# A Nanobody on an Acidic Helical Surface

The surface covered here is built from helices. A greasy strip of leucine, phenylalanine and valine runs through it, bordered by many aspartates and glutamates. It belongs to the bacterial bAvd-like domain-containing protein, and the binder is a nanobody. Structures and verdicts alike are computed: whether a replacement helps, harms or leaves binding unchanged is a model's judgement, not a measurement.

Target sequence: MSSGSIPTVYVQWETFLHWLLDRTEGFPKRLRFTLTSRIDNRALDVFERLVEARYSRDKINLLSAINRDLEILRLLLRIAHDRRALDHRAFDHATVQIDTTGRMIGGWLRQQRQRSNTR

Starting nanobody: DVQLQASGGGSVQAGGSLRLSCVASQNLSDLFAVGWYRQVPGSQRERVALIAKSKIIYAGSVEGRFTISRDNAKNSIYLQMNNLKPEDSAVYYCRAFREGLYWGQGTQVTVSS

Predicted starting complex, target first:
Amino acid sequence: MSSGSIPTVYVQWETFLHWLLDRTEGFPKRLRFTLTSRIDNRALDVFERLVEARYSRDKINLLSAINRDLEILRLLLRIAHDRRALDHRAFDHATVQIDTTGRMIGGWLRQQRQRSNTR
Amino acid sequence: DVQLQASGGGSVQAGGSLRLSCVASQNLSDLFAVGWYRQVPGSQRERVALIAKSKIIYAGSVEGRFTISRDNAKNSIYLQMNNLKPEDSAVYYCRAFREGLYWGQGTQVTVSS
Repeated sequence: MSSGSIPTVYVQWETFLHWLLDRTEGFPKRLRFTLTSRIDNRALDVFERLVEARYSRDKINLLSAINRDLEILRLLLRIAHDRRALDHRAFDHATVQIDTTGRMIGGWLRQQRQRSNTR
Repeated sequence: DVQLQASGGGSVQAGGSLRLSCVASQNLSDLFAVGWYRQVPGSQRERVALIAKSKIIYAGSVEGRFTISRDNAKNSIYLQMNNLKPEDSAVYYCRAFREGLYWGQGTQVTVSS
């Protein structure tokens, strides 16, 4: 699931990552070493794995790890919203971006699994 | 292409300190993020510290002990490593982010108990 005529998942996530890091910079200081740090690092893990998956022969493991990271990130962002560190519009935006990325990863993962099934 | 040159590694006893330096061939402000990674042979590289835009992000295992800093005038980033532990022994790399992976040459850090 990628094309030269469509923004790649890497560019989409990088754009979202910029937005997310700006948002978490505004989180209350009391959340700095817990929620903020966990969100920032999880989002960076996704980005780095996306970059690595482009060149790695171990794509299935990397893409599966991204799916797990996205699930955890959804939960962390819901907690941020519940603690009023992230308003409703920002939470909705983040959810849309994570869901869109997840669909792209799912398609990529299905493609890779079909290749491994051909012997 | 961004060329990165890391230096400052060495051997130190547990509890000691080292300061790593990394000089970039290009203006650091052109990069999405720059930072330090480490690798023990046979393991995946681990993100230690990163500057992404104005944010600084540390691995939990080094938070409070390591400090990353940047000097844009010298196109350099630094890693001050305090209270070193044997598990900090690794080859340390500086890395620049754009689309793609840019690694500097590594510098060995060895911490003896």

Residues are numbered sequentially along each chain shown, not by an antibody scheme. In the starting model, the binder's Phe32 (CDR1) lies against the target's Leu17, His18 and Phe47. Leu50 and Ile57 (CDR2) cover Leu44, while Phe97 and Leu101 (CDR3) reach Phe47, Glu48 and Val51. Positive charges meet the acidic border: framework Arg47 pairs with Asp45 and Glu48, and Lys55 (CDR2) with Asp40. This design is the first template.

## Round 1: Valine in place of Ser54

Valine in place of Ser54, in CDR2, leaves the modelled interaction essentially unchanged, so the template stands. Ser54 only grazes the target's Glu25, and Val54 makes no steady contact. With so little at stake in either form, a flat result is unsurprising.

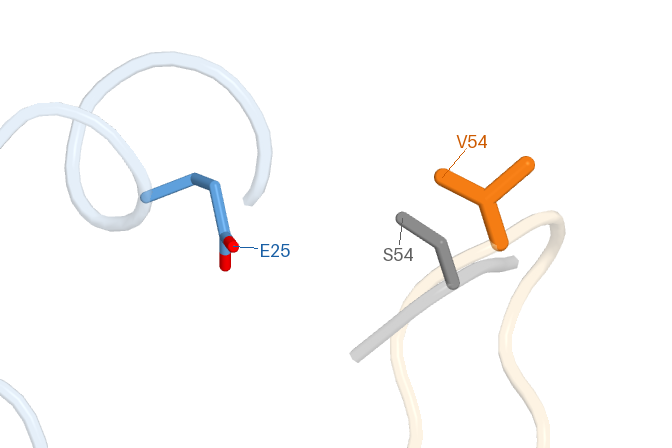
Valine in place of the binder's Ser54, near the target's Glu25; the old side chain is gray, the new one orange and the target's residues blue. In every panel, a dashed line is a polar contact in that particular model; the discussion ignores those that don't recur across predictions.

## Round 2: Tyrosine in place of Phe32, leucine in place of Ala52

This round pairs tyrosine in place of Phe32 (CDR1) with leucine in place of Ala52 (CDR2). The modelled interaction gets stronger, and both replacements enter the template. The binder shifts: Leu52 takes over the contacts with Leu17, His18 and Phe47, where Ala52 merely brushed Leu21, while Tyr32 now only skims Glu14 and Phe47. Lys53 gains a salt bridge with Glu14, and Lys55 gains them with Asp22 and Glu25. The larger greasy side chain probably contributes, but the two changes are not separated.

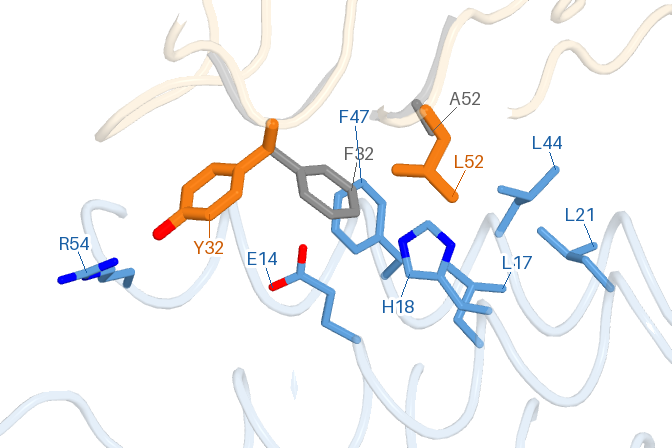
Tyrosine in place of Phe32 and leucine in place of Ala52, with the target's Glu14, Leu17, His18 and Phe47 among the residues drawn.

## Round 3: Leucine in place of Tyr32, aspartate in place of Leu52, arginine in place of Lys53

Leucine replaces Tyr32, aspartate replaces Leu52 and arginine replaces Lys53. The modelled interaction gets much weaker, and the template is kept. It had Leu52 on Leu17, His18 and Phe47, and Lys53 paired with Glu14; the triple variant has no placement the model trusts. A charged aspartate suits neither the greasy patch nor its acidic border, a likely part of the loss, though the shares cannot be divided.

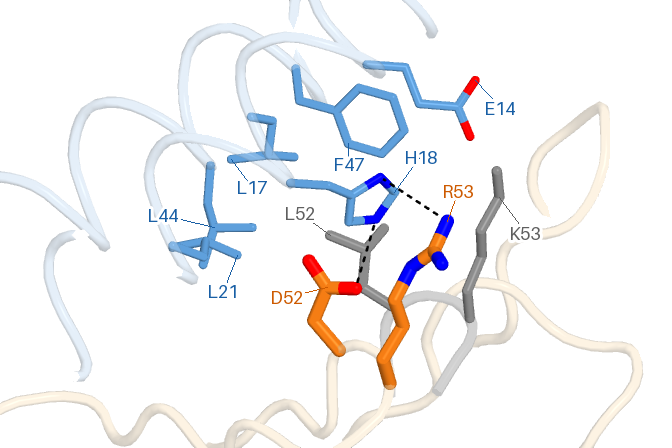
Aspartate in place of Leu52 and arginine in place of Lys53, near the target's Glu14, Leu17, His18 and Phe47.

## Round 4: Leucine in place of Phe97, histidine in place of Arg98

In CDR3, leucine replaces Phe97 and histidine replaces Arg98. The predicted binding holds level, and the template does not change. Phe97 rests on Glu48 and Val51; Leu97 rests on Phe47 and Glu48. Residue 98 just touches Val51 in both forms. One greasy side chain seems able to stand in for another here.

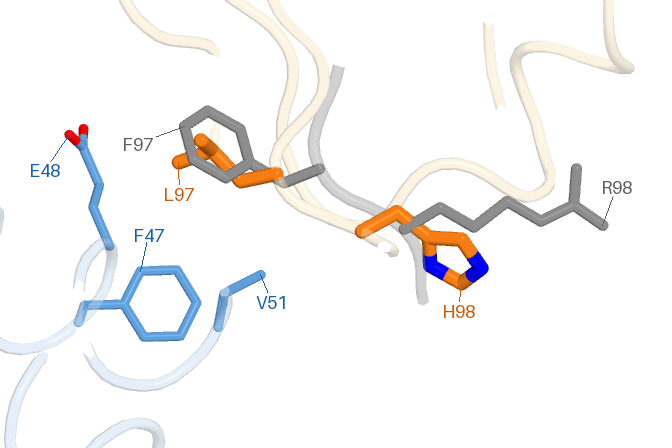
Leucine in place of Phe97 and histidine in place of Arg98, beside the target's Phe47, Glu48 and Val51.

## Round 5: Phenylalanine in place of Ile57

Phenylalanine in place of Ile57, in CDR2, is a lone replacement. It makes the modelled interaction stronger and joins the template. Ile57 touches Leu21 and Leu44; Phe57 keeps Leu44 and adds Asp40. Leu101 also gains contact with Val51, while Leu52 loses His18. The bigger aromatic ring may simply fill this site better.

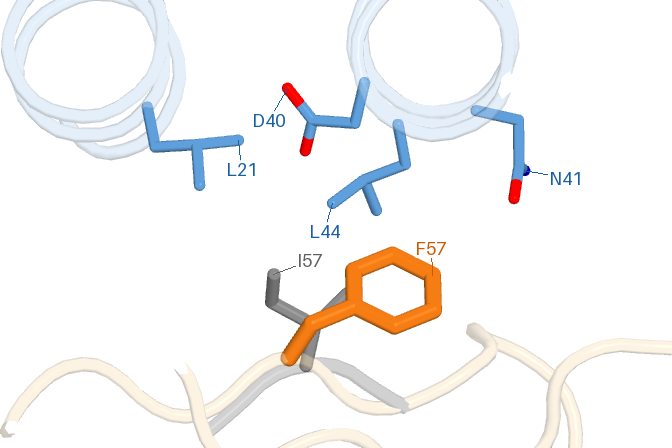
Phenylalanine in place of Ile57, near the target's Leu21, Asp40, Asn41 and Leu44.

## Round 6: Isoleucine in place of Leu28

With isoleucine in place of Leu28, in CDR1, the modelled interaction is neither stronger nor weaker, and the template remains. Neither side chain has a steady contact with the target, and the two are alike in size and greasiness.

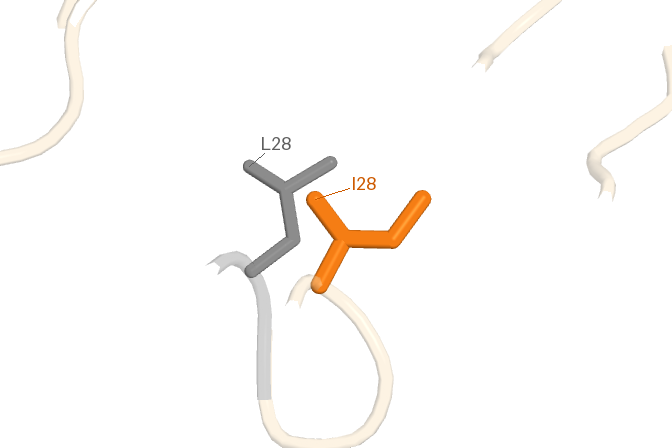
Isoleucine in place of Leu28, with no target residue close enough to draw.

## Round 7: Tyrosine in place of Lys53, valine in place of Gly100

Tyrosine replaces Lys53 in CDR2, and valine replaces Gly100 in CDR3. The modelled interaction gets much weaker; neither change is kept. Lys53's salt bridge with Glu14 gives way to a hydrogen bond from Tyr53, which also touches His18. Val100 leans on Tyr55, where Gly100 made only slight contact. Losing a positive charge beside Glu14 may hurt, but these contacts do not account for so large a drop.

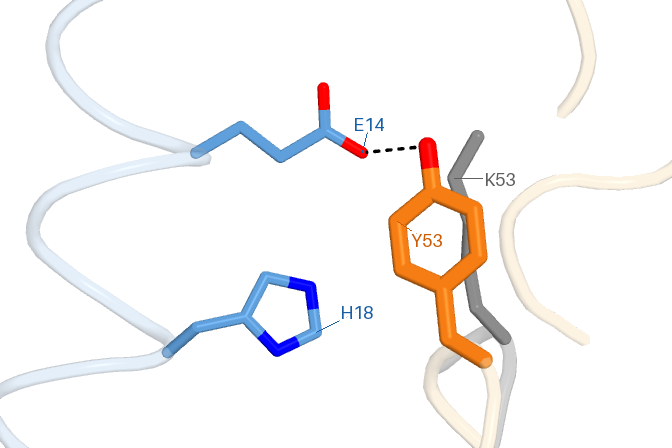
Tyrosine in place of Lys53, near the target's Glu14 and His18.

## Round 8: Lysine in place of Leu52, aspartate in place of Phe57

Two greasy CDR2 residues become charged: lysine replaces Leu52 and aspartate replaces Phe57. Predicted binding becomes far weaker, so the template survives intact. Leu52 had covered Leu17 and Phe47, and Phe57 had covered Asp40 and Leu44; the variant yields no dependable pose. Charge is probably costly against the greasy strip, though which replacement costs more is unknown.

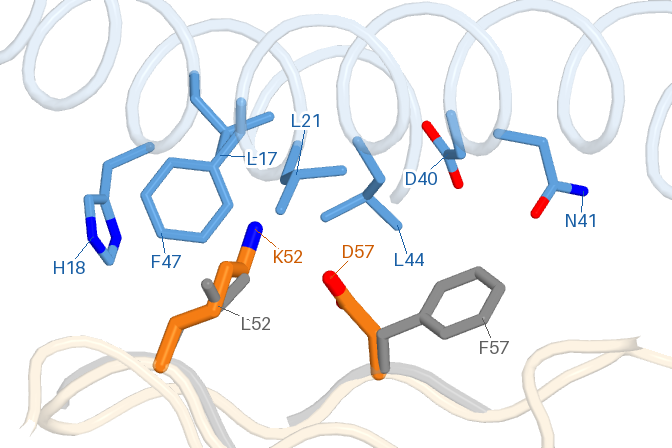
Lysine in place of Leu52 and aspartate in place of Phe57, with the target's Leu17, Asp40, Leu44 and Phe47 among the residues drawn.

## Round 9: Arginine in place of Phe97, threonine in place of Arg98, serine in place of Glu99

Three neighbours in CDR3 change: arginine replaces Phe97, threonine Arg98 and serine Glu99. The modelled interaction gets weaker, and the template holds. Arg97 forms salt bridges with Asp45 and Glu48 but sits near the target's like-charged Arg49. Contact with Val51 goes, as does the hydrogen bond from residue 99's backbone to Tyr55, and the binder sits differently. The new salt bridges apparently do not repay these losses.

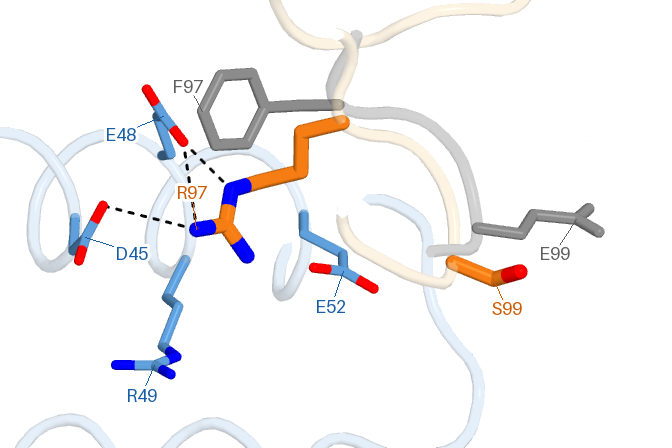
Arginine in place of Phe97 and serine in place of Glu99, near the target's Asp45, Glu48, Arg49 and Glu52.

## Round 10: Serine in place of Arg95, isoleucine in place of Gly100

Serine replaces Arg95 and isoleucine replaces Gly100, both in CDR3. This makes the modelled interaction much weaker, and the template stays put. Arg95 had a salt bridge with Glu48, which uncharged serine cannot form. Gly100 had only light contact with Val51 and Tyr55. The model finds no pose it can stand behind, so the lost charge is a plausible cause but not an isolated one.

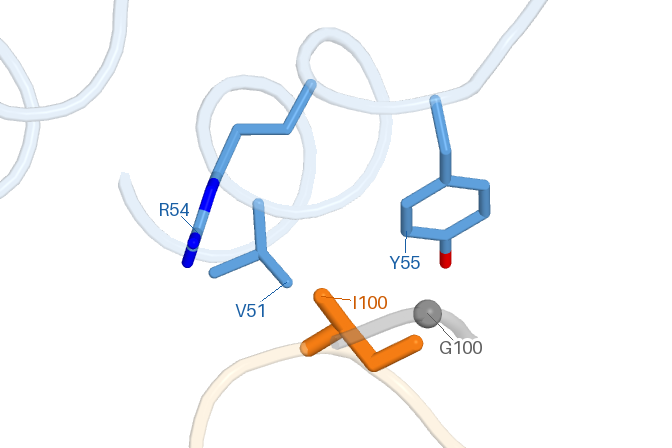
Isoleucine in place of Gly100, near the target's Val51, Arg54 and Tyr55.

## Round 11: Glycine in place of Ser54, glycine in place of Glu99, phenylalanine in place of Leu101

Glycine replaces Ser54 in CDR2 and Glu99 in CDR3, while phenylalanine replaces Leu101 in CDR3. Together they make the modelled interaction stronger, and all three join the template. Residue 54 has no steady contact before or after. Gly99 keeps the backbone hydrogen bond to Tyr55 without the acidic side chain. Phe101 covers Glu48 and Val51, where Leu101 covered Val51 and Glu52. Tyr32 now hydrogen-bonds Glu14 and His18, although Leu52 loses Leu17 and Phe47. Shedding a negative charge near acidic residues may help; the trio's shares are unresolved.

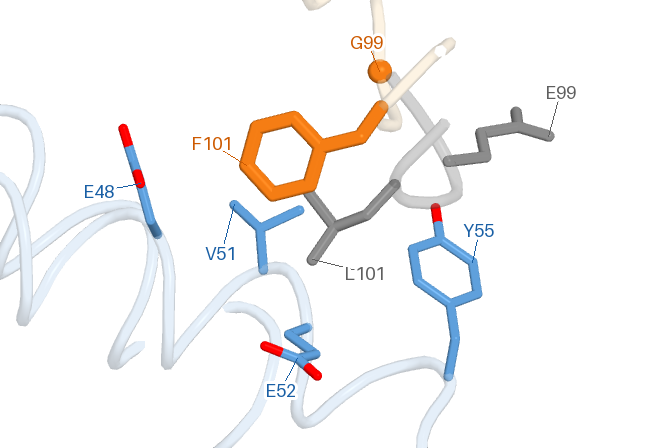
Phenylalanine in place of Leu101 and glycine in place of Glu99, beside the target's Glu48, Val51, Glu52 and Tyr55.

## Round 12: Phenylalanine in place of Lys55, serine in place of Arg95, tyrosine in place of Gly99

Phenylalanine replaces Lys55 in CDR2; serine replaces Arg95 and tyrosine replaces Gly99 in CDR3. The modelled interaction gets much weaker, and the template is retained. Salt bridges from Lys55 to Asp22 and Glu25, and from Arg95 to Glu48, disappear. In a different pose, Phe55 meets Arg32, Phe33 and Ser37, and Tyr99 meets His18. Removing two positive charges from an acidic surface likely matters.

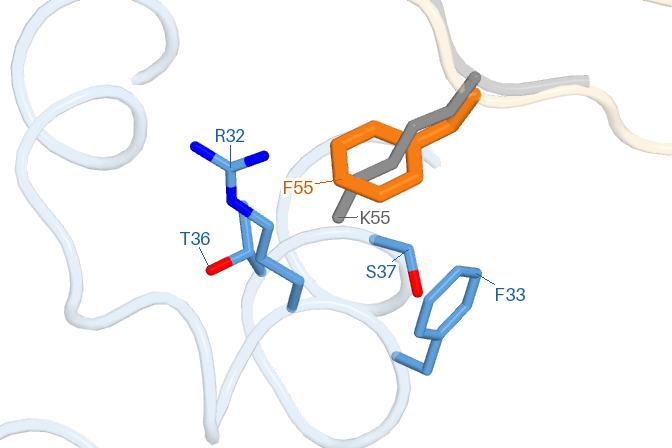
Phenylalanine in place of Lys55, near the target's Arg32, Phe33, Thr36 and Ser37.

## Round 13: Phenylalanine in place of Tyr32, asparagine in place of Tyr58

Phenylalanine replaces Tyr32 in CDR1, and asparagine replaces Tyr58 in CDR2. The modelled interaction gets weaker, leaving the template as it was. Phe32 still covers Glu14 and Phe47 but lacks the hydroxyl, and the hydrogen bonds to Glu14 and His18 are gone. Tyr58 had only faint contact with Ser37 and Asn41. The missing hydrogen bonds are the likelier reason, not a proven one.

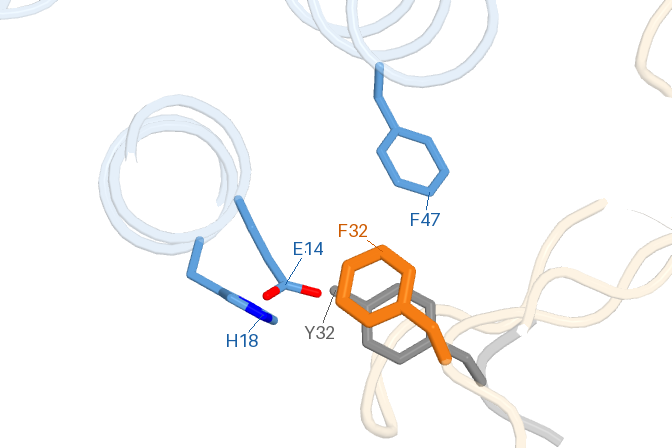
Phenylalanine in place of Tyr32, near the target's Glu14, His18 and Phe47.

## Round 14: Tryptophan in place of Tyr32, leucine in place of Phe57

Tryptophan replaces Tyr32, and leucine replaces Phe57. Predicted binding drops sharply, and neither replacement is adopted. Trp32 reaches Leu17 and Phe47 but loses both hydrogen bonds. Phe57 had covered Leu21, Asp40 and Leu44; Leu57 scarcely meets the last two. Less greasy contact at 57 and lost polar contact at 32 could both contribute.

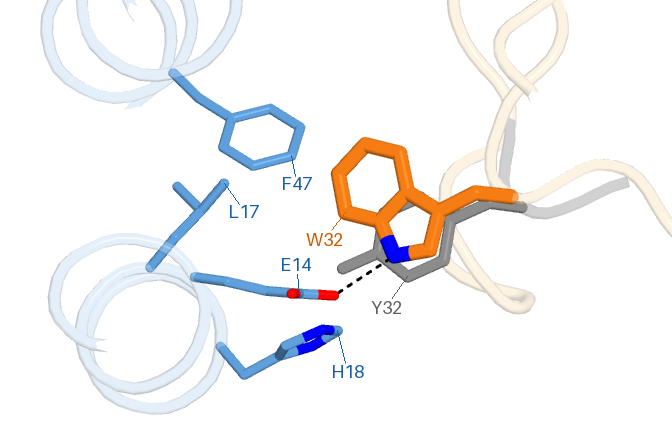
Tryptophan in place of Tyr32, near the target's Glu14, Leu17, His18 and Phe47.

## Round 15: Threonine in place of Tyr32, histidine in place of Lys53, lysine in place of Arg95

Threonine replaces Tyr32, histidine Lys53 and lysine Arg95. The modelled interaction becomes much weaker, and the template persists. Lys95 preserves the salt bridge with Glu48, and His53 still touches His18. Thr32, smaller and without a ring, loses the hydrogen bonds to Glu14 and His18, a possible reason for part of the decline.

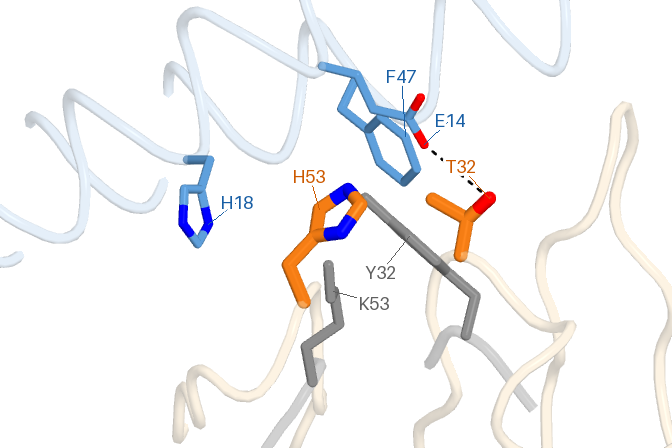
Threonine in place of Tyr32 and histidine in place of Lys53, near the target's Glu14, His18 and Phe47.

## Round 16: Aspartate in place of Ser29

Aspartate in place of Ser29, in CDR1, leaves the modelled interaction as strong as before, and the template carries on without it. Neither residue has a steady contact, so even a new negative charge seems too remote to matter.

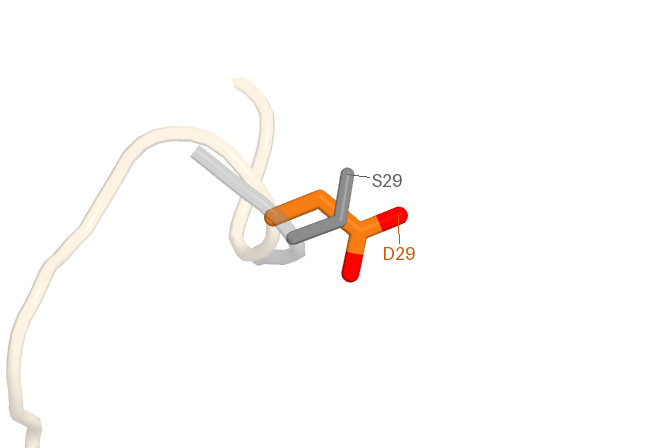
Aspartate in place of Ser29, with no target residue close enough to draw.

## Round 17: Arginine in place of Lys53, tryptophan in place of Phe97, proline in place of Gly100

Arginine replaces Lys53 in CDR2; tryptophan replaces Phe97 and proline replaces Gly100 in CDR3. The modelled interaction gets much weaker, and the template is unaltered. Arg53 gains a salt bridge with Glu14, Trp97 trades Val51 for Glu48, and Pro100 rests on Tyr55. Tyr32, however, loses its hydrogen bonds to Glu14 and His18. The contacts do not fully explain the size of the fall.

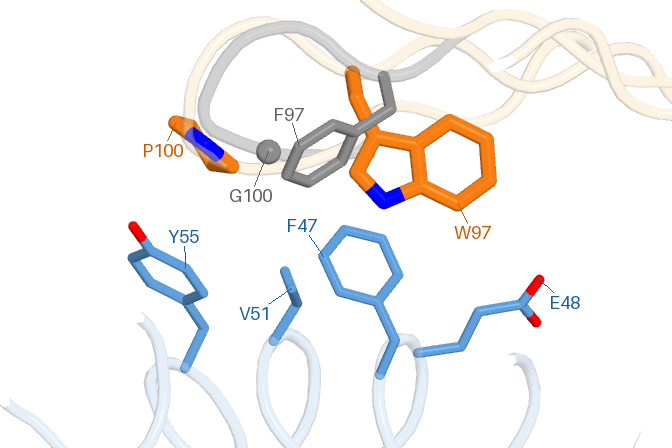
Tryptophan in place of Phe97 and proline in place of Gly100, near the target's Phe47, Glu48, Val51 and Tyr55.

## Round 18: Tyrosine in place of Lys55

Tyrosine in place of Lys55, in CDR2, stands alone and makes the modelled interaction much weaker; the template keeps its lysine. The salt bridges with Asp22 and Glu25 vanish, and Tyr55 rests on Leu21 instead. Tyr32 also loses its hydrogen bond to His18. Exchanging a positive charge for a neutral ring beside two acids is the probable cause.

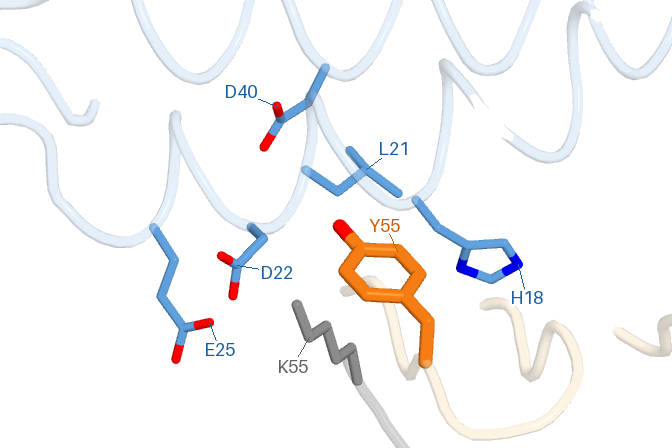
Tyrosine in place of Lys55, with the target's Leu21, Asp22, Glu25 and Asp40 among the residues drawn.

## The resulting design

The best design overall is the template formed in round 11. It carries Tyr32, Leu52, Gly54, Phe57, Gly99 and Phe101, and its modelled interaction is far stronger than the starting nanobody's. Confidence in the predicted interface is moderate.

Final nanobody: DVQLQASGGGSVQAGGSLRLSCVASQNLSDLYAVGWYRQVPGSQRERVALILKGKIFYAGSVEGRFTISRDNAKNSIYLQMNNLKPEDSAVYYCRAFRGGFYWGQGTQVTVSS

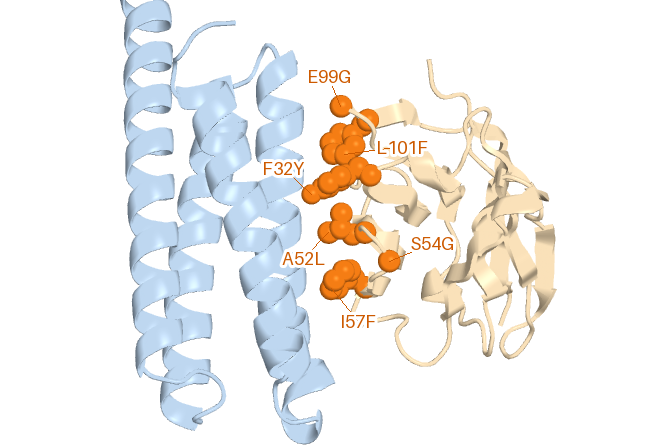
The whole final complex, target pale blue and binder pale orange, with side chains that differ from the start as orange spheres.

## What this target wants from a binder

The predictions favor a greasy centre ringed by positive charge. The clearest evidence comes from single replacements: position 57 prefers phenylalanine to isoleucine over Leu44, and position 55 needs its lysine beside Asp22 and Glu25. Position 52 appears to want leucine, since both charged substitutes accompany large losses, though never alone.

At 32, tyrosine looks best, combining a ring with hydrogen bonds to Glu14 and His18; every alternative tried on the improved template came with a loss, always alongside other changes. Arg95 is worth keeping opposite Glu48, but lysine preserved that salt bridge in a round that still failed to hold binding, so charge alone may not suffice. Lys53 is likewise best left alone, with the same doubt.

In CDR3, position 97 accepts phenylalanine or leucine, while arginine and tryptophan appear only in weaker combinations. Phenylalanine at 101 and glycine at 99 belong to a favorable set. Gly100 is prudent to retain, as valine, isoleucine and proline all coincide with large losses. Positions 28, 29 and 54 make no steady contact in the final design, and single changes there bring no predicted gain. Above all, avoid placing negative charge against the greasy strip or removing positive charge from its acidic border.